# A minibinder for a bacterial SCP2 domain-containing protein

Here is our target, a bacterial SCP2 domain-containing protein: MRVAVFPSDEWLRIYRDRINGSHEYREAALQWEGGIAFVFEAEPNKGVPDDLWAWMDLWHGECRDAHMIEPDGGAAAPYVIRAPYTRWKDVLHGDLDPVKGMMQGKLKLQGDLPTIIRYVRAANELVHLTMTVPTEFLDEAYAR

And here is the starting binder, 73 residues long: QLSSEYYSADDAAAILAAMLSDGGGGARPLRRFRRRWRRARRRRQPSPRDRLQDDLLDELLDDAVEIVERQEQ

Predicted starting complex, target first:
């Protein structure tokens, strides 16, 4: 089984497949409309010298597209969520709930927080699905 | 009483977000809303599918109260 580096195009391709195979996500997100841009803010000492951007086209219980994008390429997305790379790592480890993180300001949201809270079940499933992707973290590859 | 039967998950999410964004009146209104939500939830007896959504919102309500209480300190 081949691991994919988080974050990367390959990681997002696998993640998209996991999302699209989840009945739980489809039910929880059936009415969701709006793509999300994710910003993994730079941490040069962790092998992330510049901000990295990812796009996920989430629509009516499906992920129609998911890939890395150019910096600022998703700035006009309905939802933009920013945090340092290691904070995203905490999310993927289950150490930081992303909706709680947004309420605390640990994840910086541009977009409609009330709508995200309405879809907390979908958000929970998205986090669980990240744990199903065979993953090597960028900072761990860097440290080796 | 009627409000306890009409509190949907969508209503709760909107109320919670509004209370957080407006800084509205400190933690007491949130604690009052949390109590009303929990009472309404018990009376609705949600389906198994809806129970996960309700559990997650209940956790977010506790988180929100904690956040606002710490800001008041």
């Amino acid at each position: 089984m081949r691991v994919a580096v988080f974050p990367s195009d390959e990681w997002l391709r696998i993640y998209r497949d996991r999302i699209n195979g989840s009945h739980e996500y489809r039910e929880a997100a059936l009415q969701w409309e709006g793509g999300i841009a994710f910003v993994f803010e730079a941490e040069p000492n962790k092998g992330v010298p510049d901000d990295l951007w990812a796009w996920m086209d989430l629509w009516h219980g499906e992920c129609r597209d998911a890939h890395m994008i150019e910096p600022d390429g998703g700035a006009a997305a309905p939802y933009v969520i920013r945090a340092p790379y290691t904070r995203w790592k905490d999310v993927l480890h289950g150490d930081l709930d992303p909706v709680k993180g947004m309420m605390q300001g640990k994840l910086k949201l541009q977009g409609d927080l009330p709508t995200i809270i309405r879809y907390v079940r979908a958000a929970n499933e998205l986090v669980h699905l990240t744990m199903t992707v065979p993953t090597e973290f960028l900072d761990e590859a860097y440290a080796r | 009483q009627l409000s306890s039967e009409y509190y949907s998950a969508d209503d709760a999410a909107a109320i919670l977000a509004a209370m957080l964004s407006d800084g509205g009146g400190g933690a007491r209104p949130l604690r009052r809303f949390r109590r009303r939500w929990r009472r309404a939830r018990r009376r609705r007896q949600p389906s198994p599918r809806d129970r996960l959504q309700d559990d997650l919102l209940d956790e977010l309500l506790d988180d929100a109260v904690e956040i606002v209480e710490r800001q008041e300190q």

The site is mostly helical. The target offers a nonpolar patch of Val99, Met103, Pro114, Ile117 and Val120, bordered by the positive charges of Lys100, Arg118 and Arg121. The binder meets it with helices 1 and 3.

Every structure and binding effect we discuss, however plausible, is a prediction rather than a measurement. Each candidate makes replacements in the binder and is compared with the current lead, initially the starting design.

## Helix 1 and the middle of helix 3

We begin with D10E and A13V, which are predicted to be neutral. The pose shifts, and the longer acid at position 10 trades a salt bridge with the target's Arg118 for one with Arg121. Valine keeps alanine's packing on target Ile117 and Arg118 and adds Val120. Gains and losses elsewhere seem to balance, and the lead stays.

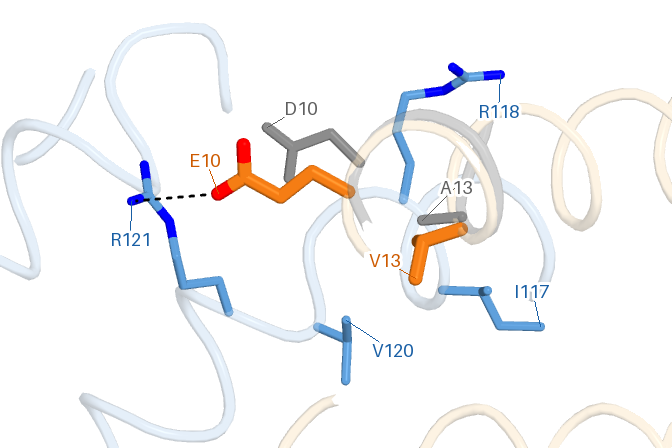
A13V and D10E near target Ile117, Arg118, Val120 and Arg121, with the old binder laid onto the new pose, old side chains gray, new ones orange and target residues blue. Only one of the repeated predictions is pictured each time, with dashes for its possible hydrogen bonds; the text counts only contacts that most of the models share.

Next, A13L with L56K gives a large predicted loss. The binder's Leu56 lies against target Val120, Arg121 and Asn124, so lysine may bring an unwelcome positive charge beside that arginine. No reliable pose emerges to test this idea.

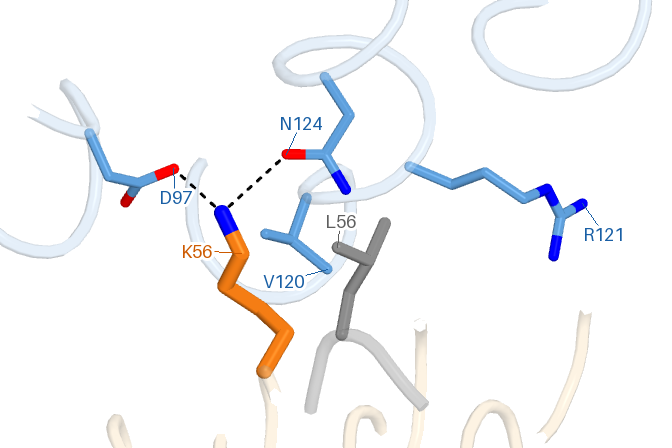
L56K with target Asp97, Val120, Arg121 and Asn124.

With L56Q and A64L, the modelled interface deteriorates sharply and has no dependable arrangement. Glutamine makes position 56 polar, while leucine enlarges an alanine that only grazes target Met103. Either could be responsible.

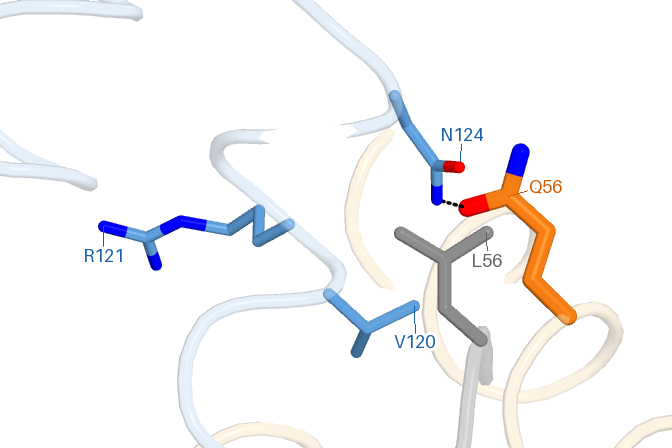
L56Q with target Val120, Arg121 and Asn124.

A64F and E66R are predicted to be strongly deleterious, leaving the pose uncertain. The ring may crowd target Met103, and arginine reverses a charge at the fringe of target Lys100.

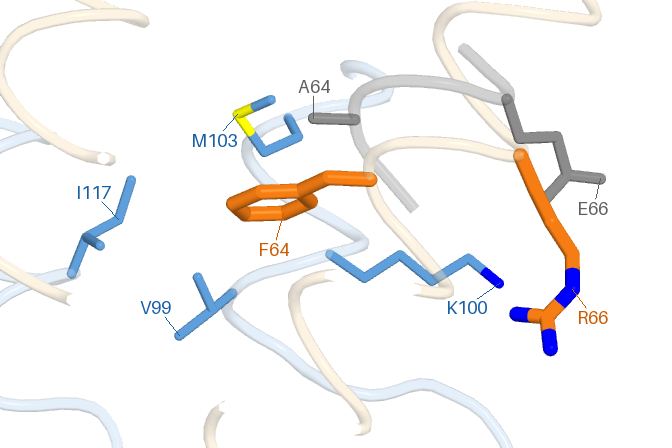
A64F and E66R near target Val99, Lys100, Met103 and Ile117.

Pairing Q53E with A64V brings a large predicted loss, with no trustworthy pose. The binder's Gln53 hydrogen-bonds to the target backbone at Arg118 and Arg121, and glutamate lacks its donor group. Every enlargement of Ala64 has also fared badly, though never alone.

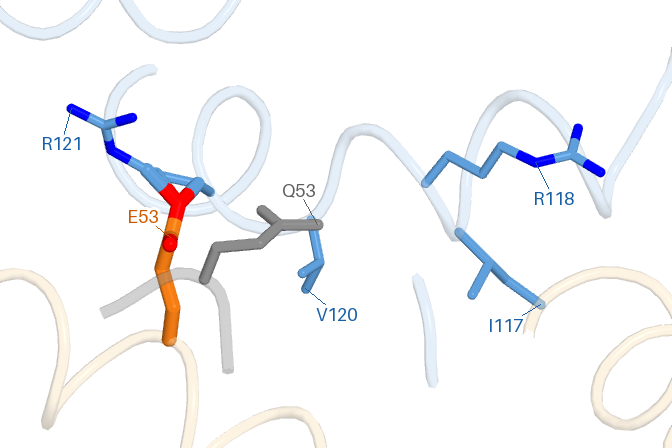
Q53E with target Ile117, Arg118, Val120 and Arg121.

Now take A13I, A17F, L56V and D63S: the modelled interface deteriorates severely. Two alanines facing target Pro114, Ile117 and Arg118 grow, Leu56 shrinks, and serine gives up Asp63's salt bridge to target Lys100. Without a credible pose, we cannot separate these effects.

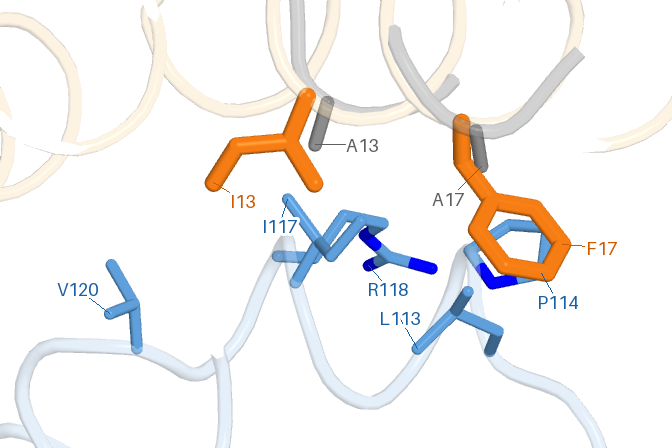
A17F and A13I, laid onto the earlier pose, near target Pro114, Ile117 and Arg118.

Q53I plus L60F is a large predicted loss, and the binder finds no clear placement. Isoleucine cannot make glutamine's hydrogen bonds. Meanwhile, the binder's Leu60 nestles among target Val99, Met103 and Val120, where a rigid ring may fit poorly.

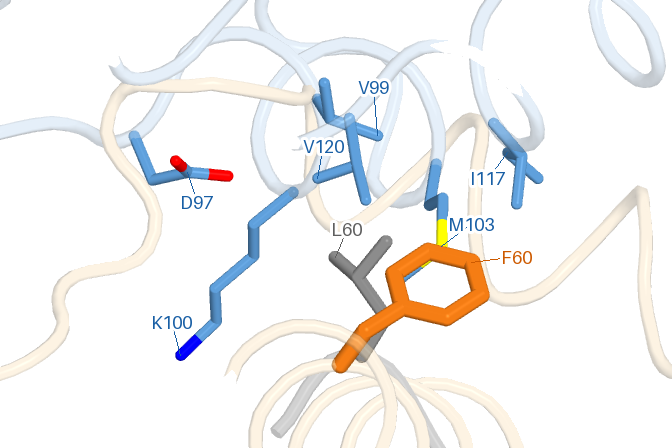
L60F, laid onto the earlier pose, near target Val99, Met103 and Val120.

## The periphery and the end of helix 3

A9G, in helix 1, and G24R, in a loop, produce a large predicted gain. Neither position touches the target consistently, before or after, so their contacts do not explain it. The pose does shift: the binder's Asp10 gains a salt bridge to target Arg121, Ala17 reaches target Arg118, and Leu20 moves from target Met103 to Pro114. Both replacements enter the current lead.

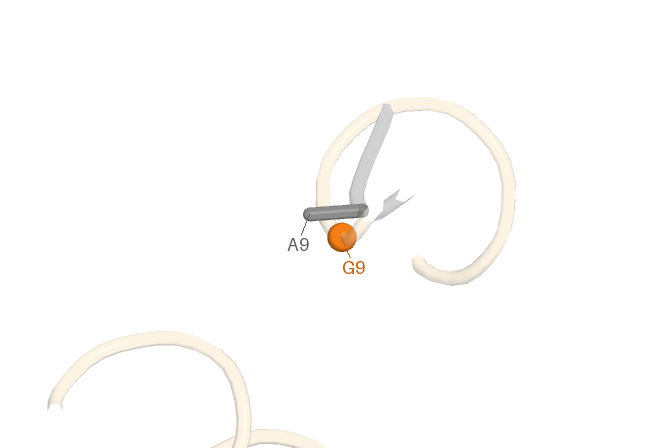
A9G, with the old binder laid onto the new pose and no target residue near enough to draw.

D10Y, A14L, D63E and I67Y are predicted to be highly deleterious. Tyrosine removes Asp10's bridge to target Arg121, and the others add bulk near target Arg118, Lys100 and Met103. No convincing pose remains to show which matters.

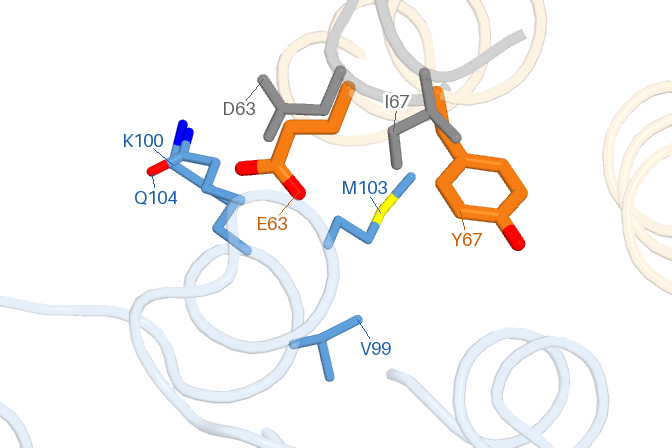
D63E and I67Y, laid onto the earlier pose, near target Lys100, Met103 and Gln104.

For D10W, A13V, D63W and I67Y, we see a large predicted loss and an unresolved pose. Tryptophans displace the acids that pair with target Arg121 and Lys100, so lost charge and added bulk are both plausible causes.

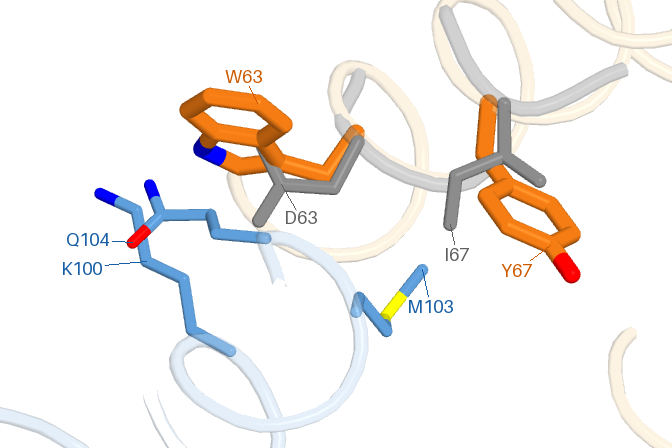
D63W and I67Y near target Lys100, Met103 and Gln104.

With D63I and I67R, the modelled interface improves. At position 63, isoleucine gives up a salt bridge to target Lys100 and a hydrogen bond to Gln104, and packs against both, along with Met103. Long polar side chains like these have carbon stretches that can support a nonpolar neighbor. At position 67, arginine exchanges packing on target Met103 for a hydrogen bond to its backbone. The pair shares the credit and joins the current lead.

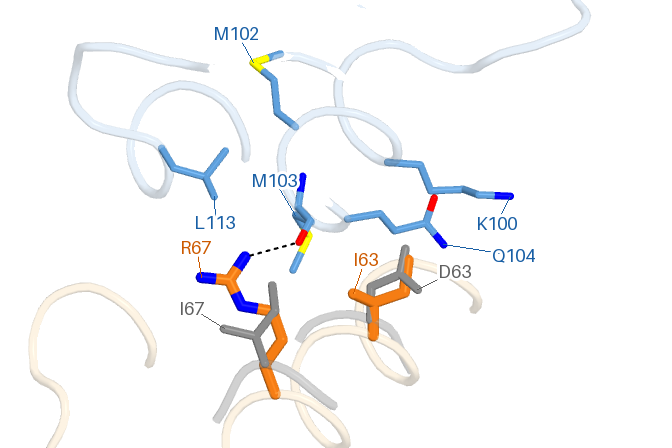
D63I and I67R near target Lys100, Met103 and Gln104.

## Across both helices

A17M, Q53D, L60W and R67I yield a large predicted loss. The binder adopts a different pose, with Trp60 reaching target Met102, Leu113 and Ile117, and Met17 crossing from target Pro114 to the region around Val99. Asp53 leaves target Arg121, and Ile67 has no backbone hydrogen bond. The bulkier residues may not fit the lead's arrangement.

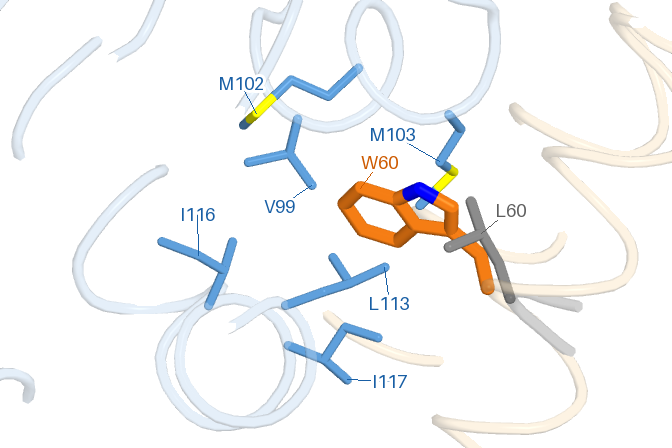
L60W near target Val99, Met102, Met103, Leu113 and Ile117, with the old binder laid onto the new pose.

D10E, A13M, L20G and E59D cause the modelled interface to deteriorate drastically, with no reliable pose. Glycine removes the side chain resting on target Pro114 and may loosen helix 1. Shortening the binder's Glu59 could also strain its bridge to target Lys100.

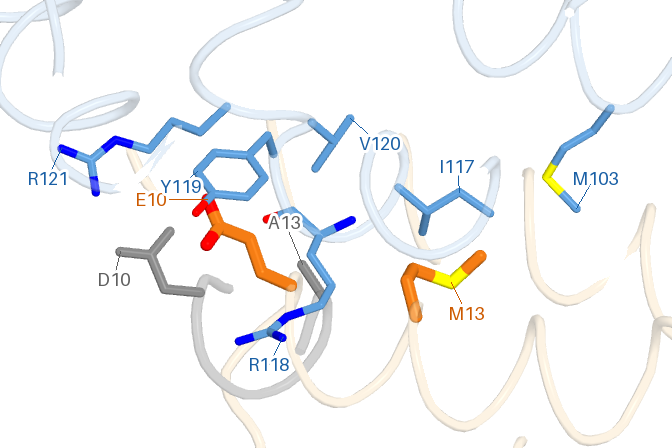
A13M and D10E near target Ile117, Arg118 and Arg121.

D10Q with R67H is predicted to be deleterious. Glutamine swaps the salt bridge to target Arg121 for a hydrogen bond to the backbone of Arg118. Histidine, shorter than arginine, loses the bond to target Met103 and makes no lasting contact. Either change could account for the result.

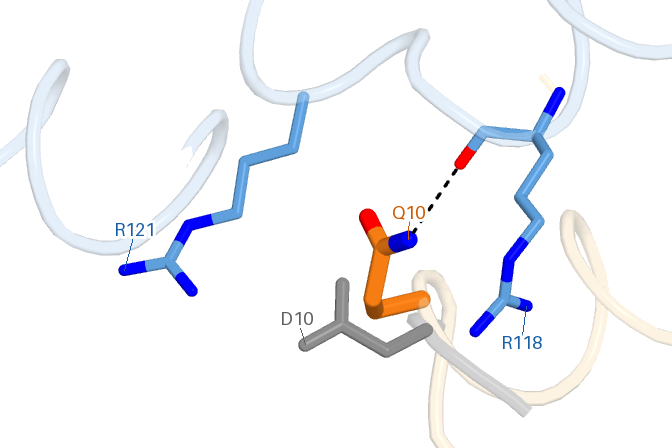
D10Q with target Arg118 and Arg121.

Combining D10Q, Q53L, L56I and L57F gives a large predicted loss and no settled pose. Besides removing the bridge to target Arg121, this reshapes the helix 3 residues around target Val120. Even isoleucine, which branches nearer the backbone, may not reproduce Leu56's fit against target Asp97, Lys100 and Val120.

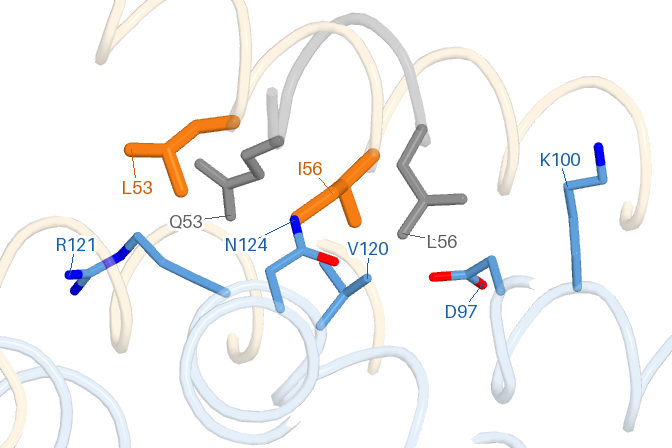
L56I and Q53L, laid onto the earlier pose, near target Lys100, Val120 and Arg121.

A14Q, A17G, Q53E and R67V amount to a predicted loss. Gln14 gains a hydrogen bond to the backbone of target Arg118, and Glu53 a salt bridge with target Arg121. However, Gly17 only brushes target Pro114, Val67 forfeits the bond to target Met103, and the binder's Arg49 lets go of target Glu24. The new polar contacts apparently cannot compensate.

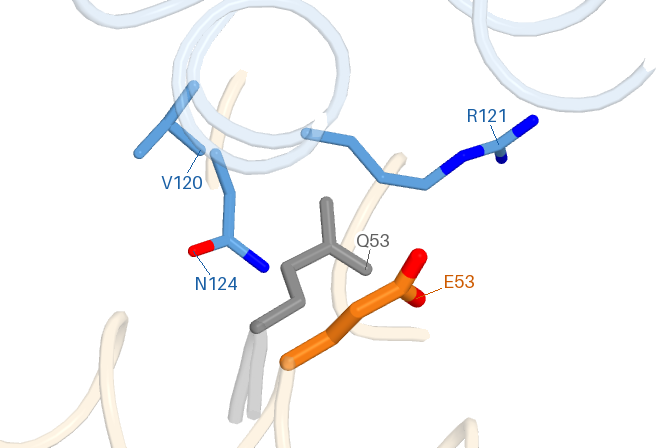
Q53E with target Val120, Arg121 and Asn124.

## Around target Pro114 and Arg121

Under S21N and I63T, the modelled interface deteriorates. Both positions keep their partners: target Pro114 for Asn21, and target Lys100, Met103 and Gln104 for Thr63. Threonine offers less nonpolar surface, though, and asparagine may disturb its neighbors, since the binder's Leu20 loses its packing on Pro114.

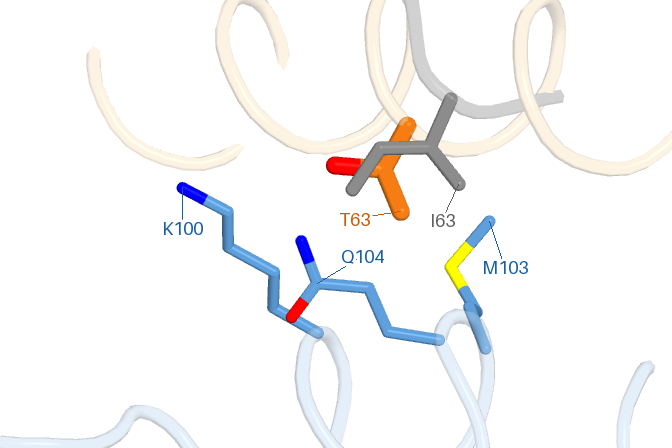
I63T with target Lys100, Met103 and Gln104.

S21F and L52F are predicted to be deleterious. Phe21 still contacts target Pro114, and Phe52 now rests on target Asn124, which leucine scarcely reached. The binder's Ala13 loses contact with target Arg118, but the contacts offer no clear explanation.

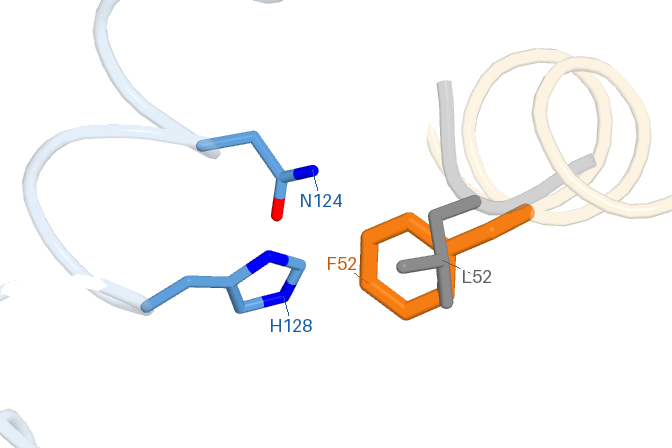
L52F with target Asn124 and His128.

Y7F, S21A, Q45R and Q53L bring a predicted gain. Loop positions 7 and 45 have no persistent target contact in either form. Ala21 keeps serine's contact with target Pro114, and alanine generally favors a helix. Leu53 stays against target Arg121, presumably along its carbon chain, while losing Val120. Ala13 leaves target Arg118 here too, so that contact seems dispensable. Q53L also appeared in a much poorer candidate, and no single replacement can claim this gain. All four are carried forward.

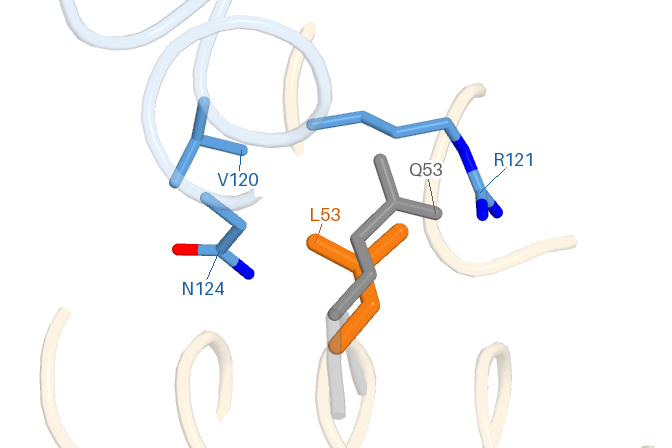
Q53L with target Val120, Arg121 and Asn124.

## The whole interface

That candidate is the best overall, with a confidently modelled interface and a large predicted gain over the start. It carries Y7F, A9G, S21A, G24R, Q45R, Q53L, D63I and I67R.

Its sequence is: QLSSEYFSGDDAAAILAAMLADGRGGARPLRRFRRRWRRARRRRRPSPRDRLLDDLLDELLDIAVERVERQEQ

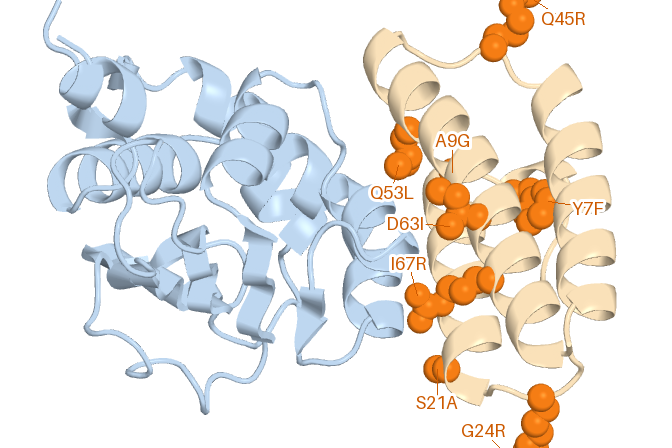
The final complex, with the target pale blue, the binder pale orange and side chains that differ from the start as orange spheres.

So what does this target want? The predictions favor a nonpolar stripe on the binder's helix 3: Leu53 on target Arg121, Leu56 and Leu60 across target Val99, Lys100, Met103 and Val120, and Ile63 beside target Gln104. On helix 1, they favor Leu16 against target Ile117, with Leu20 and small residues at 17 and 21 around target Pro114.

Around that core, the favored design uses matching charges. The binder's Asp10 and Asp50 pair with target Arg121, its Glu59 with target Lys100, and its Arg49 with target Glu24 and Glu125. Its Arg67 reaches the backbone of target Met103.

The predictions disfavor candidates that replace Leu56, put rings at 60, enlarge Ala17 or Ala64, remove the acid at 10, or give up Arg67. Because replacements always come in groups, these cautions about individual positions remain inferences.